Shaping a small binder for the protease Prp

The target was Prp, a ribosomal processing cysteine protease from Bacillales, and the binder was a miniprotein of 77 residues.

Target sequence, possibly a single domain of the protein: MIAVEILYDGSNIKGFTVEGHAEYAQYGEDIVCSSVSILTIGTINSIIRMCKKEIKIEQDDGYIQVLLPKSIMKKDEAIILLTSMIYNLKDLEQNYPNNIQVLTK

Starting binder sequence: MSAKERLNSLEVLLSLWEFFVPGGDREAMKALYREIKSAIESSDSDEDAVRAAADLIRRFSEEHGDPVAEDLLDVFE

A model of the two together, with the target as the first chain:
């Protein structure tokens, strides 16, 4: 099971965590793993291209945390992209409830 | 994007790809990341660092049939 937790600073989305997947997933053979990877990487890549600011990554065994600096988390581009990612992740959770959990406030 | 911003973007994207890559390919991705980081730290200018990183990414893609190469090269090219 993959768990995605959305992180907040007040009402603003400041980032997310992903855990419980990376060690055993086969790329391209796990629809949920591939979908989460494309949604998260694609969203972060788009934020980087549009906002052109540094994003912070922290990683441990089976765990990665992505944090936006305060200057990015309030930008409309980042808010829209992260909200879209969350909607798509929640739709994925609805279709595969035993394989992914999305934790929001 | 400046060369500094491109280098930071590379670090983020490689960390995410490393997290999601299947176990056999993960060690190759970790090695790529270490080589790029070392090349960046030893380069005399941001332009040299960007060129060195792009060259390493191309070699990795040729060796491994890398699905991530287009995203990474777009950051550097």
């Amino acid at each position: 099971m993959i768990a995605v937790e959305i992180l907040y600073d007040g009402s603003n989305i400041k980032g997310f965590t992903v855990e419980g997947h990376a060690e055993y997933a086969q790329y391209g053979e796990d629809i949920v793993c591939s979908s989460v990877s494309i949604l998260t990487i694609g969203t972060i890549n788009s934020i980087i291209r549009m906002c052109k600011k540094e994003i912070k990554i922290e990683q441990d065994d089976g765990y990665i945390q992505v944090l936006l600096p305060k200057s990015i988390m309030k930008k409309d581009e980042a808010i829209i992209l992260l909200t879209s990612m969350i909607y798509n992740l929640k739709d994925l959770e609805q279709n595969y409830p035993n394989n992914i959990q999305v934790l929001t406030k | 994007m400046s060369a500094k911003e491109r280098l930071n973007s590379l670090e983020v994207l490689l960390s995410l790809w490393e997290f999601f890559v299947p176990g056999g390919d993960r060690e190759a991705m970790k090695a790529l990341y270490r080589e790029i980081k070392s090349a960046i730290e030893s380069s005399d200018s941001d332009e040299d660092a960007v060129r060195a990183a792009a060259d390493l990414i191309r070699r990795f893609s040729e060796e491994h049939g890398d699905p991530v190469a287009e995203d990474l090269l777009d950051v550097f090219e």

The site lay along a target helix carrying V36, S37, I41, I44, N45, I48 and R49, beside strands that contributed V18, I57 and I64. The starting binder laid its first helix across this largely nonpolar surface, while D74, on its fourth helix, formed a salt bridge with the target's R49. All structures and effects on binding described here were computed, and none was tested by experiment.

Each mutant was built on the running best, initially the starting design, and compared with it. Replacements always refer to the binder.

The first mutant carried S15K, in helix 1, and predicted affinity stayed about level. Serine and lysine both lay against the target's I57, so the longer, charged side chain found no new partner. It was not kept.

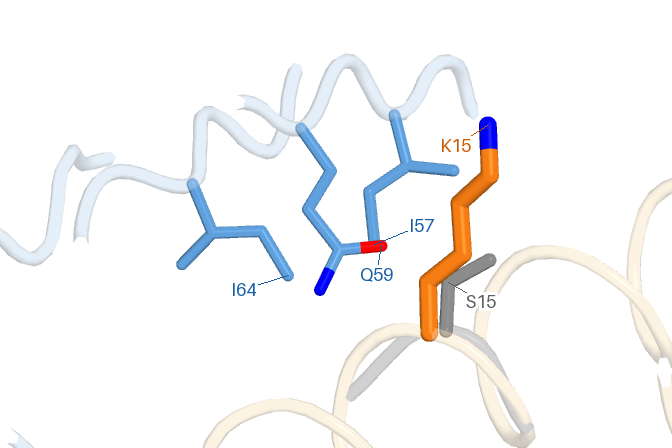
S15K near the target's I57, Q59 and I64, with the old side chain gray, the new one orange and target residues blue. Throughout, dashed lines are the polar contacts of just the one model drawn; some don't hold up in repeat predictions, and the text doesn't count them.

Next came L16I, F20M and D74K, which together were predicted to be harmless. I16 added the target's I57 and V66 to leucine's contacts, and M20 kept the phenylalanine's partners while reaching T40. K74, however, swapped the salt bridge for a positive charge beside the target's R49. Gains and losses may have cancelled, and the running best stood.

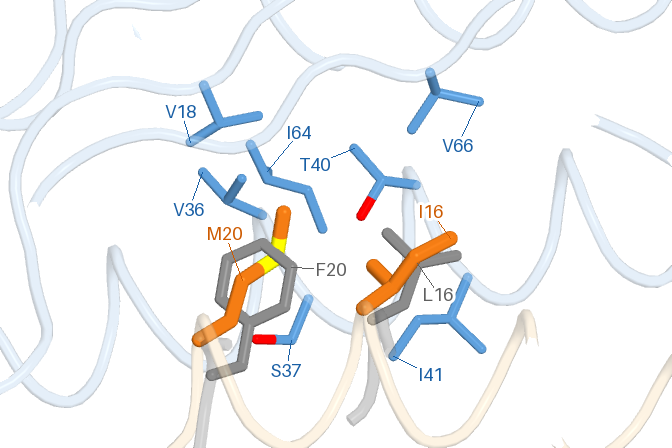
F20M and L16I among the target's V18, V36, S37, T40, I41 and I64.

Pairing S15K with L16I also scored about level with the start. K15 again met the target's I57, and I16 added that residue to I41, I44 and I64. The binder's L13 gained the target's I44 while its V12 lost I55, suggesting a reshuffle of nonpolar contacts with little net benefit. Neither replacement was retained.

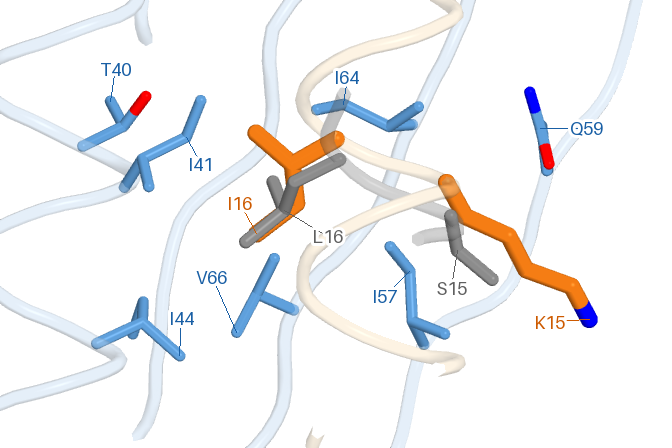
L16I and S15K with the target's I41, I44, I57 and I64.

With F20M, V21S and V68N, predicted affinity hardly moved. F20 had rested on the target's V18, V36 and S37, whereas neither valine had a steady partner. The mutant could not be placed reliably on the target, so the tie said little about these side chains, and it was set aside.

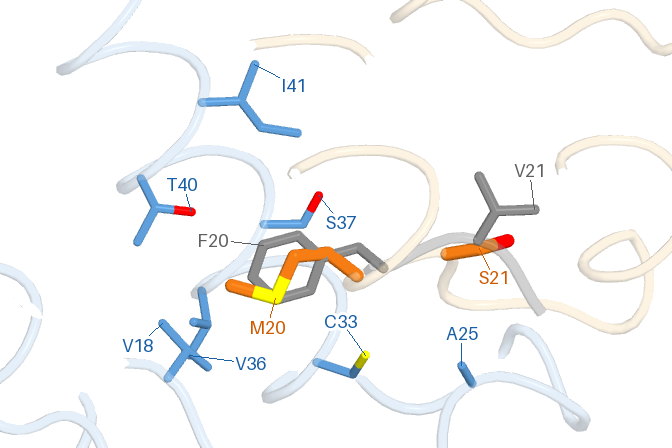
F20M and V21S near the target's V18, V36, S37 and I41.

W17F, in helix 1, likewise scored about the same as the start and was not adopted. Tryptophan had touched the target's Y27 and I41. A smaller aromatic ring might serve there too, but the mutant's position was too uncertain to tell.

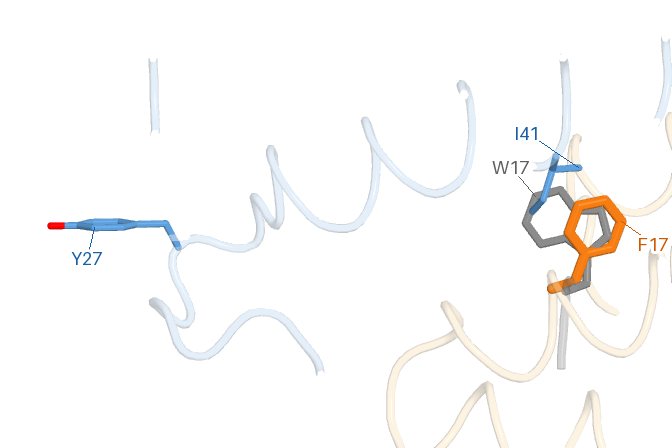
W17F beside the target's Y27 and I41.

The combination of E5D, S9Y and F20H was predicted to be harmful. E5 had grazed the target's K52, S9 had sat against I48, and F20 had covered a mostly nonpolar patch. No dependable binding arrangement emerged. Crowding by tyrosine or the polarity of histidine could have been responsible, but the effects could not be separated.

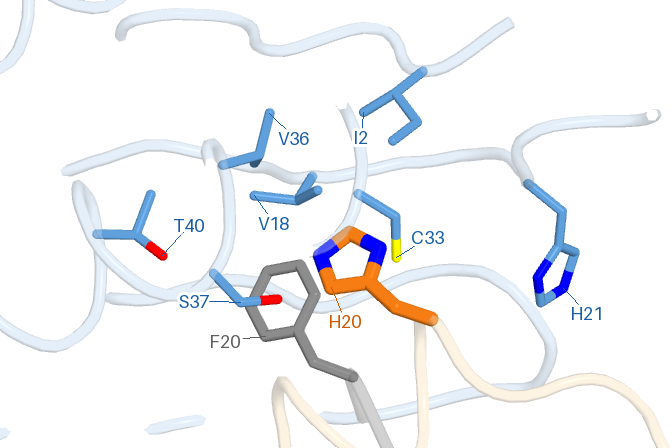
F20H among the target's I2, V18, C33, V36 and S37.

D71E, D74K and V75L changed helix 4, and the modelled interface improved greatly. D71 had only brushed the target's N45; the longer glutamate lay against G42 and N45 and formed hydrogen bonds with N45, including one through the backbone. L75 lightly reached N45, I48 and R49, where valine had made no steady contact. K74 gave up the salt bridge, although it still leaned on R49.

Helix 1 also gained contacts, including a hydrogen bond from the binder's N8 to the target's E54. Better reach from helix 4 plausibly helped seat the whole binder, though no single replacement could take the credit. This mutant became the running best.

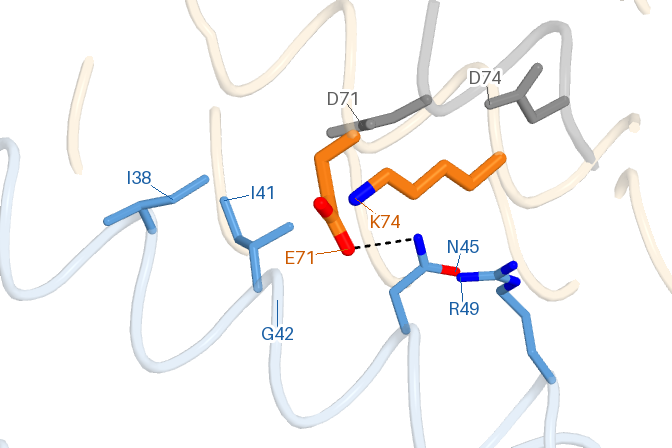
D71E and D74K facing the target's G42, N45 and R49.

W17R with V21I scored below this new running best. Arginine kept only a faint touch on the target's I41, where tryptophan had rested, and I21, in the loop after helix 1, lost the contact valine now made with the target's Y27. The binder's L16 also lost the target's V66. Thinner nonpolar packing was a likely cause.

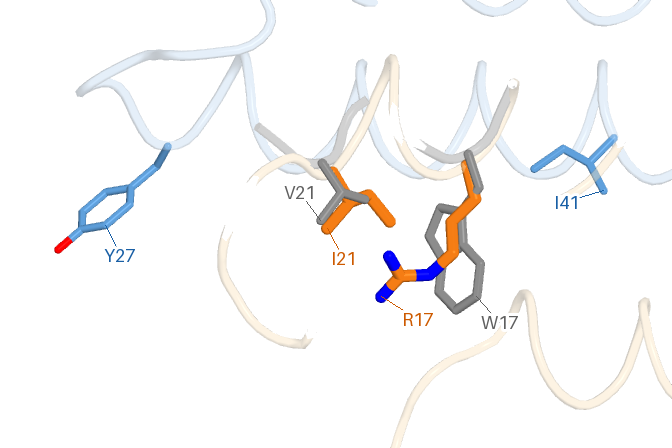
W17R and V21I near the target's Y27 and I41.

For V21L with L75W, predicted affinity fell sharply. V21 had touched the target's Y27 and L75 had skirted its helix, but the mutant had no trustworthy placement. Tryptophan may have been too bulky for the space beside the target's N45, I48 and R49, although the loop replacement could also have contributed.

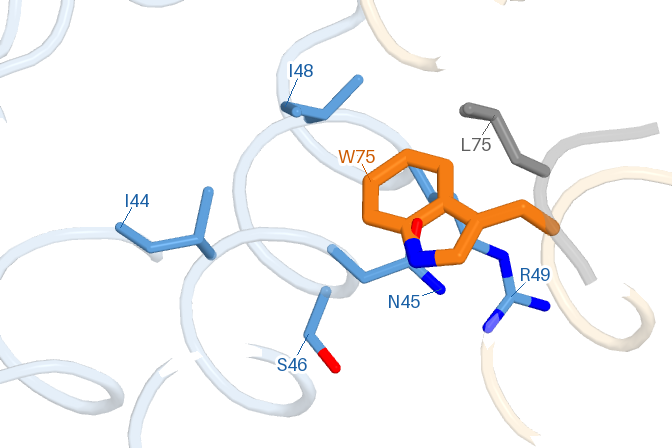
L75W, laid onto the earlier design's pose, beside the target's N45, I48 and R49.

L75S on its own was predicted to be very harmful. Serine still grazed the target's N45 but no longer reached I48 or R49, and the binder's W17 lost the target's I41. Light as its contacts were, leucine apparently supplied nonpolar bulk that held the helices in place.

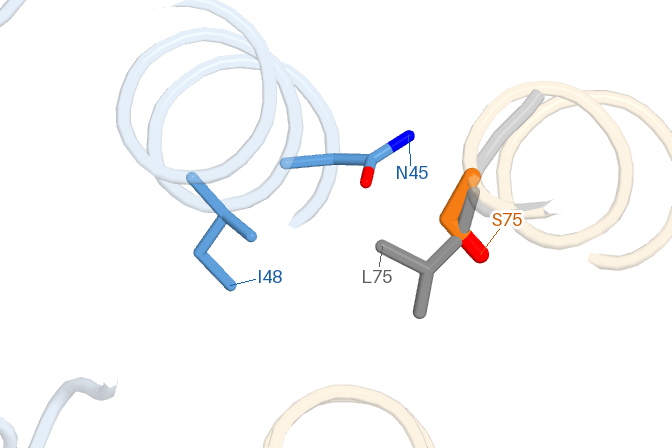
L75S near the target's N45 and I48.

L16I was then tried alone, and predicted affinity rose. Isoleucine kept the target's I41, I57, I64 and V66 and lost I44, so the contacts did not explain the gain. Its branched shape may have fitted better once helix 4 had changed, since the earlier combinations containing it had only tied. L16I joined the running best.

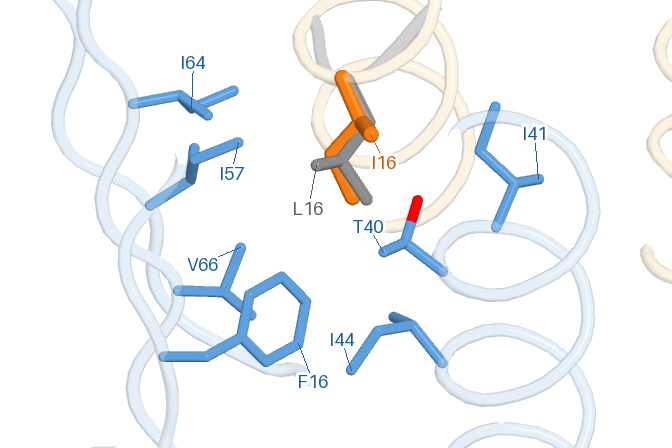
L16I among the target's I41, I44, I57, I64 and V66.

With V68N alone, in helix 4, the modelled interface deteriorated badly. Valine by now rested on the target's I38 and I41. Asparagine made a hydrogen bond to S37 and kept I41 but lost I38, while the binder's L13 lost the target's I41. The polar bond seemed a poor trade for nonpolar packing, which valine had not steadily made when V68N first appeared in a tie.

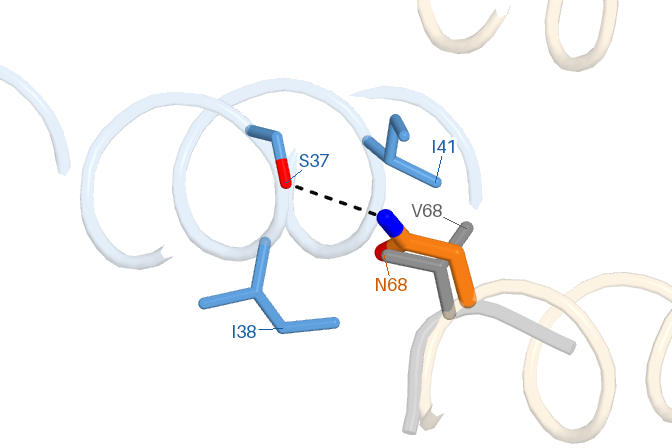
V68N beside the target's S37, I38 and I41.

E5V, early in helix 1, scored far below the running best. It removed a negative charge near the target's E54, and valine touched K53 instead. At the other end, the binder's E77 gained a salt bridge with the target's R49, but the binder's V68 lost I38 and its E71 lost packing against N45. Any relief of repulsion was perhaps outweighed by this shift in helix 4.

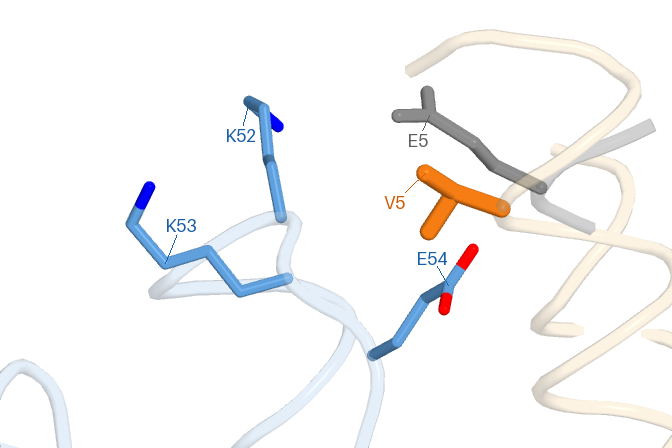
E5V near the target's K52, K53 and E54.

Predicted affinity fell when S2T, V12S and V68N were combined. Position 2 had no steady partner before or after. S12 stayed against the target's I57 and added a hydrogen bond to the backbone of I55, while N68 bonded to S37 but lost both I38 and I41. The binder's F20 also gained a backbone hydrogen bond to the target's Y24. Again, new polar bonds apparently failed to repay the lost packing.

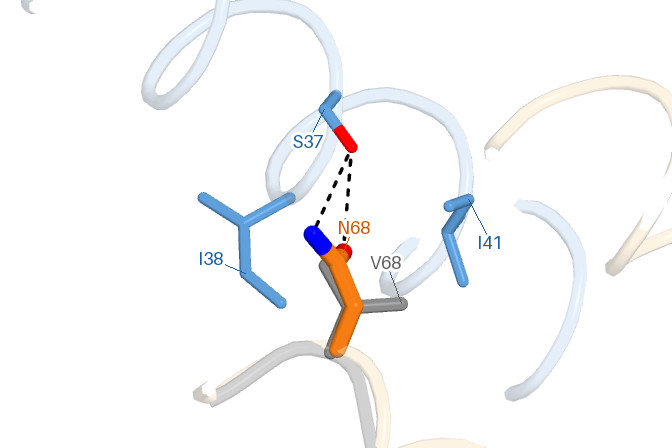
V68N, from the triple mutant, with the target's S37, I38 and I41.

S9I caused a large drop in predicted affinity. Isoleucine touched the target's I48 just as serine had, but the binder's M1 lost I48 and K52, and its N8 lost the hydrogen bond to E54. The larger side chain probably pushed the start of the binder away, even though it faced a nonpolar partner.

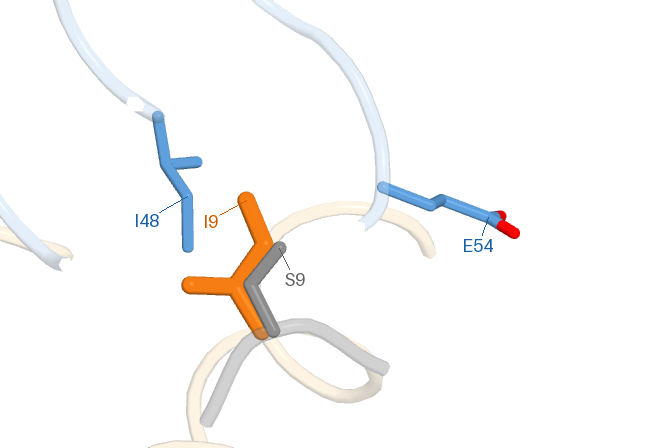
S9I near the target's I48 and E54.

E5K together with N8R was predicted to be harmful. K5 made only slight contact with the target's E54, and R8 replaced asparagine's hydrogen bond to that residue with a salt bridge. The charges looked complementary, so the contacts offered no clear explanation. Exposed salt bridges often earn little, because water competes for both partners.

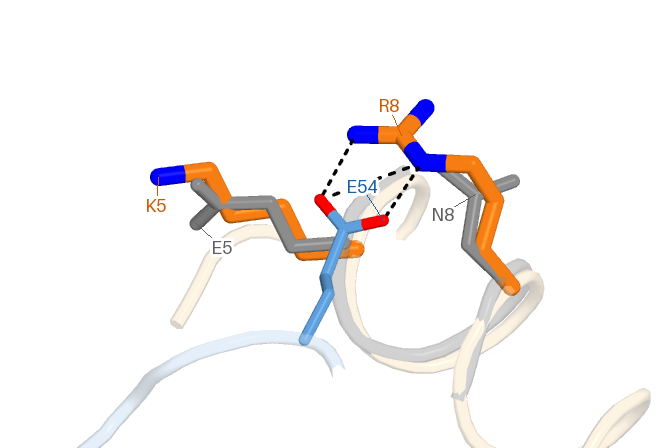
N8R and E5K facing the target's E54.

The modelled interface deteriorated severely with V12I and I16N. V12 had lain against the target's I57, and I16 amid I41, I57, I64 and V66. The mutant's placement was unreliable. Burying a polar amide in that oily cluster was the likelier problem, but extra bulk at position 12 could not be excluded.

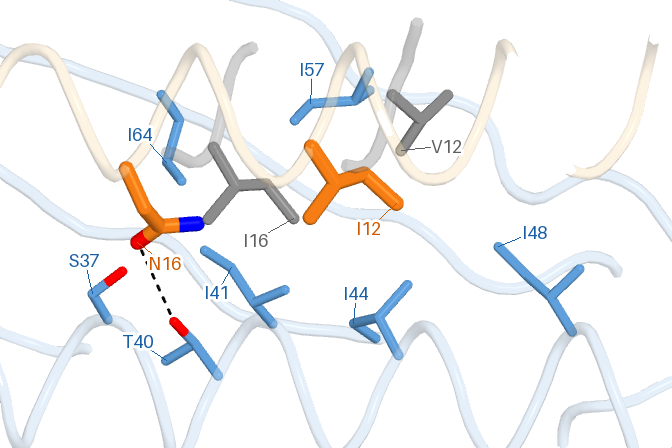
I16N and V12I near the target's I41, I44, I48, I57 and I64.

M1T, V12Q and E71M together also scored far below the running best, with no well-defined binding arrangement. M1 had covered the target's I48 and K52, V12 had met I57, and E71 had bonded to N45. Threonine is shorter, glutamine is polar, and methionine cannot reproduce glutamate's side-chain hydrogen bonding, so any of them might have cost something.

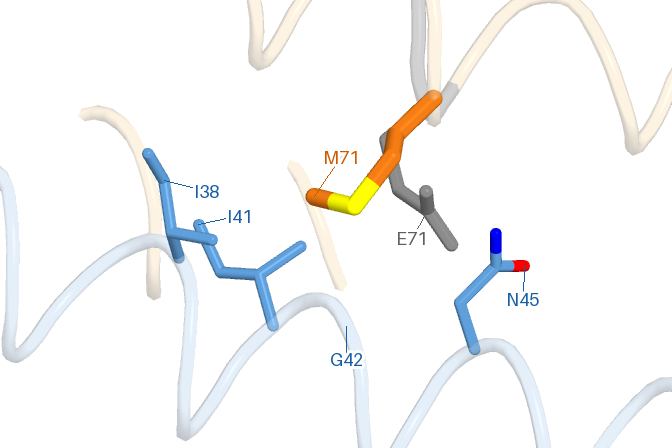
E71M beside the target's I38, I41, G42 and N45.

E5Q with I36V was predicted to be helpful. Glutamine lay against the target's E54 without glutamate's like charge, while the binder's position 36, in helix 2, had no steady target contact in either form. Removing repulsion while keeping a long polar side chain was a plausible reason, and would fit the poor showing of valine at position 5, but an indirect effect of I36V remained possible. Both were kept.

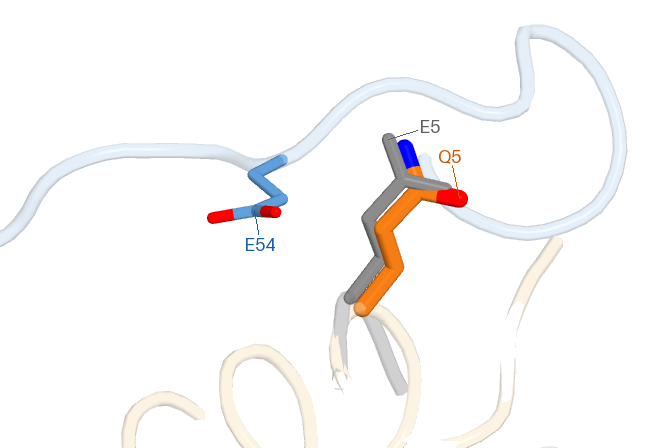
E5Q beside the target's E54.

That mutant was the best overall. It carried E5Q, L16I, I36V, D71E, D74K and V75L, scored far above the start, and had a confidently predicted interface.

Final binder sequence: MSAKQRLNSLEVLLSIWEFFVPGGDREAMKALYREVKSAIESSDSDEDAVRAAADLIRRFSEEHGDPVAEELLKLFE

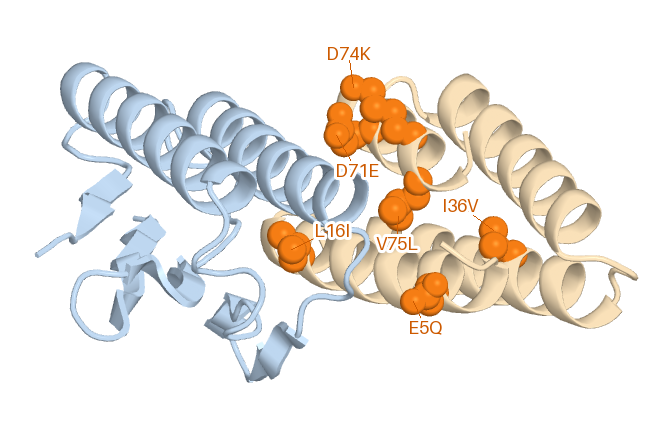
The final complex, with the target pale blue, the binder pale orange and side chains that differ from the start as orange spheres.

The predictions favored a nonpolar face on helix 1. Isoleucine at binder position 16 suited the target's cluster of I41, I44, I64 and V66, flanked by the binder's V12, L13 and W17. The binder's F19 rested on the target's strands around V18 and I64, and its F20 covered V18, C33 and V36, although methionine there featured in ties. Near the binder's start, the models preferred a small residue at position 9 and neutral amides at 5 and 8 facing the target's E54, with the evidence for the amides coming from combined replacements.

On helix 4, they favored valine at 68 against the target's I38 and I41, glutamate at 71 bonding to N45, and a medium-sized nonpolar residue at 75. A salt bridge from position 74 to the target's R49 was dispensable. They argued against trading nonpolar packing for hydrogen bonds, adding bulk at position 9, putting valine at 5 or serine at 75, and assuming that a new salt bridge would raise predicted affinity.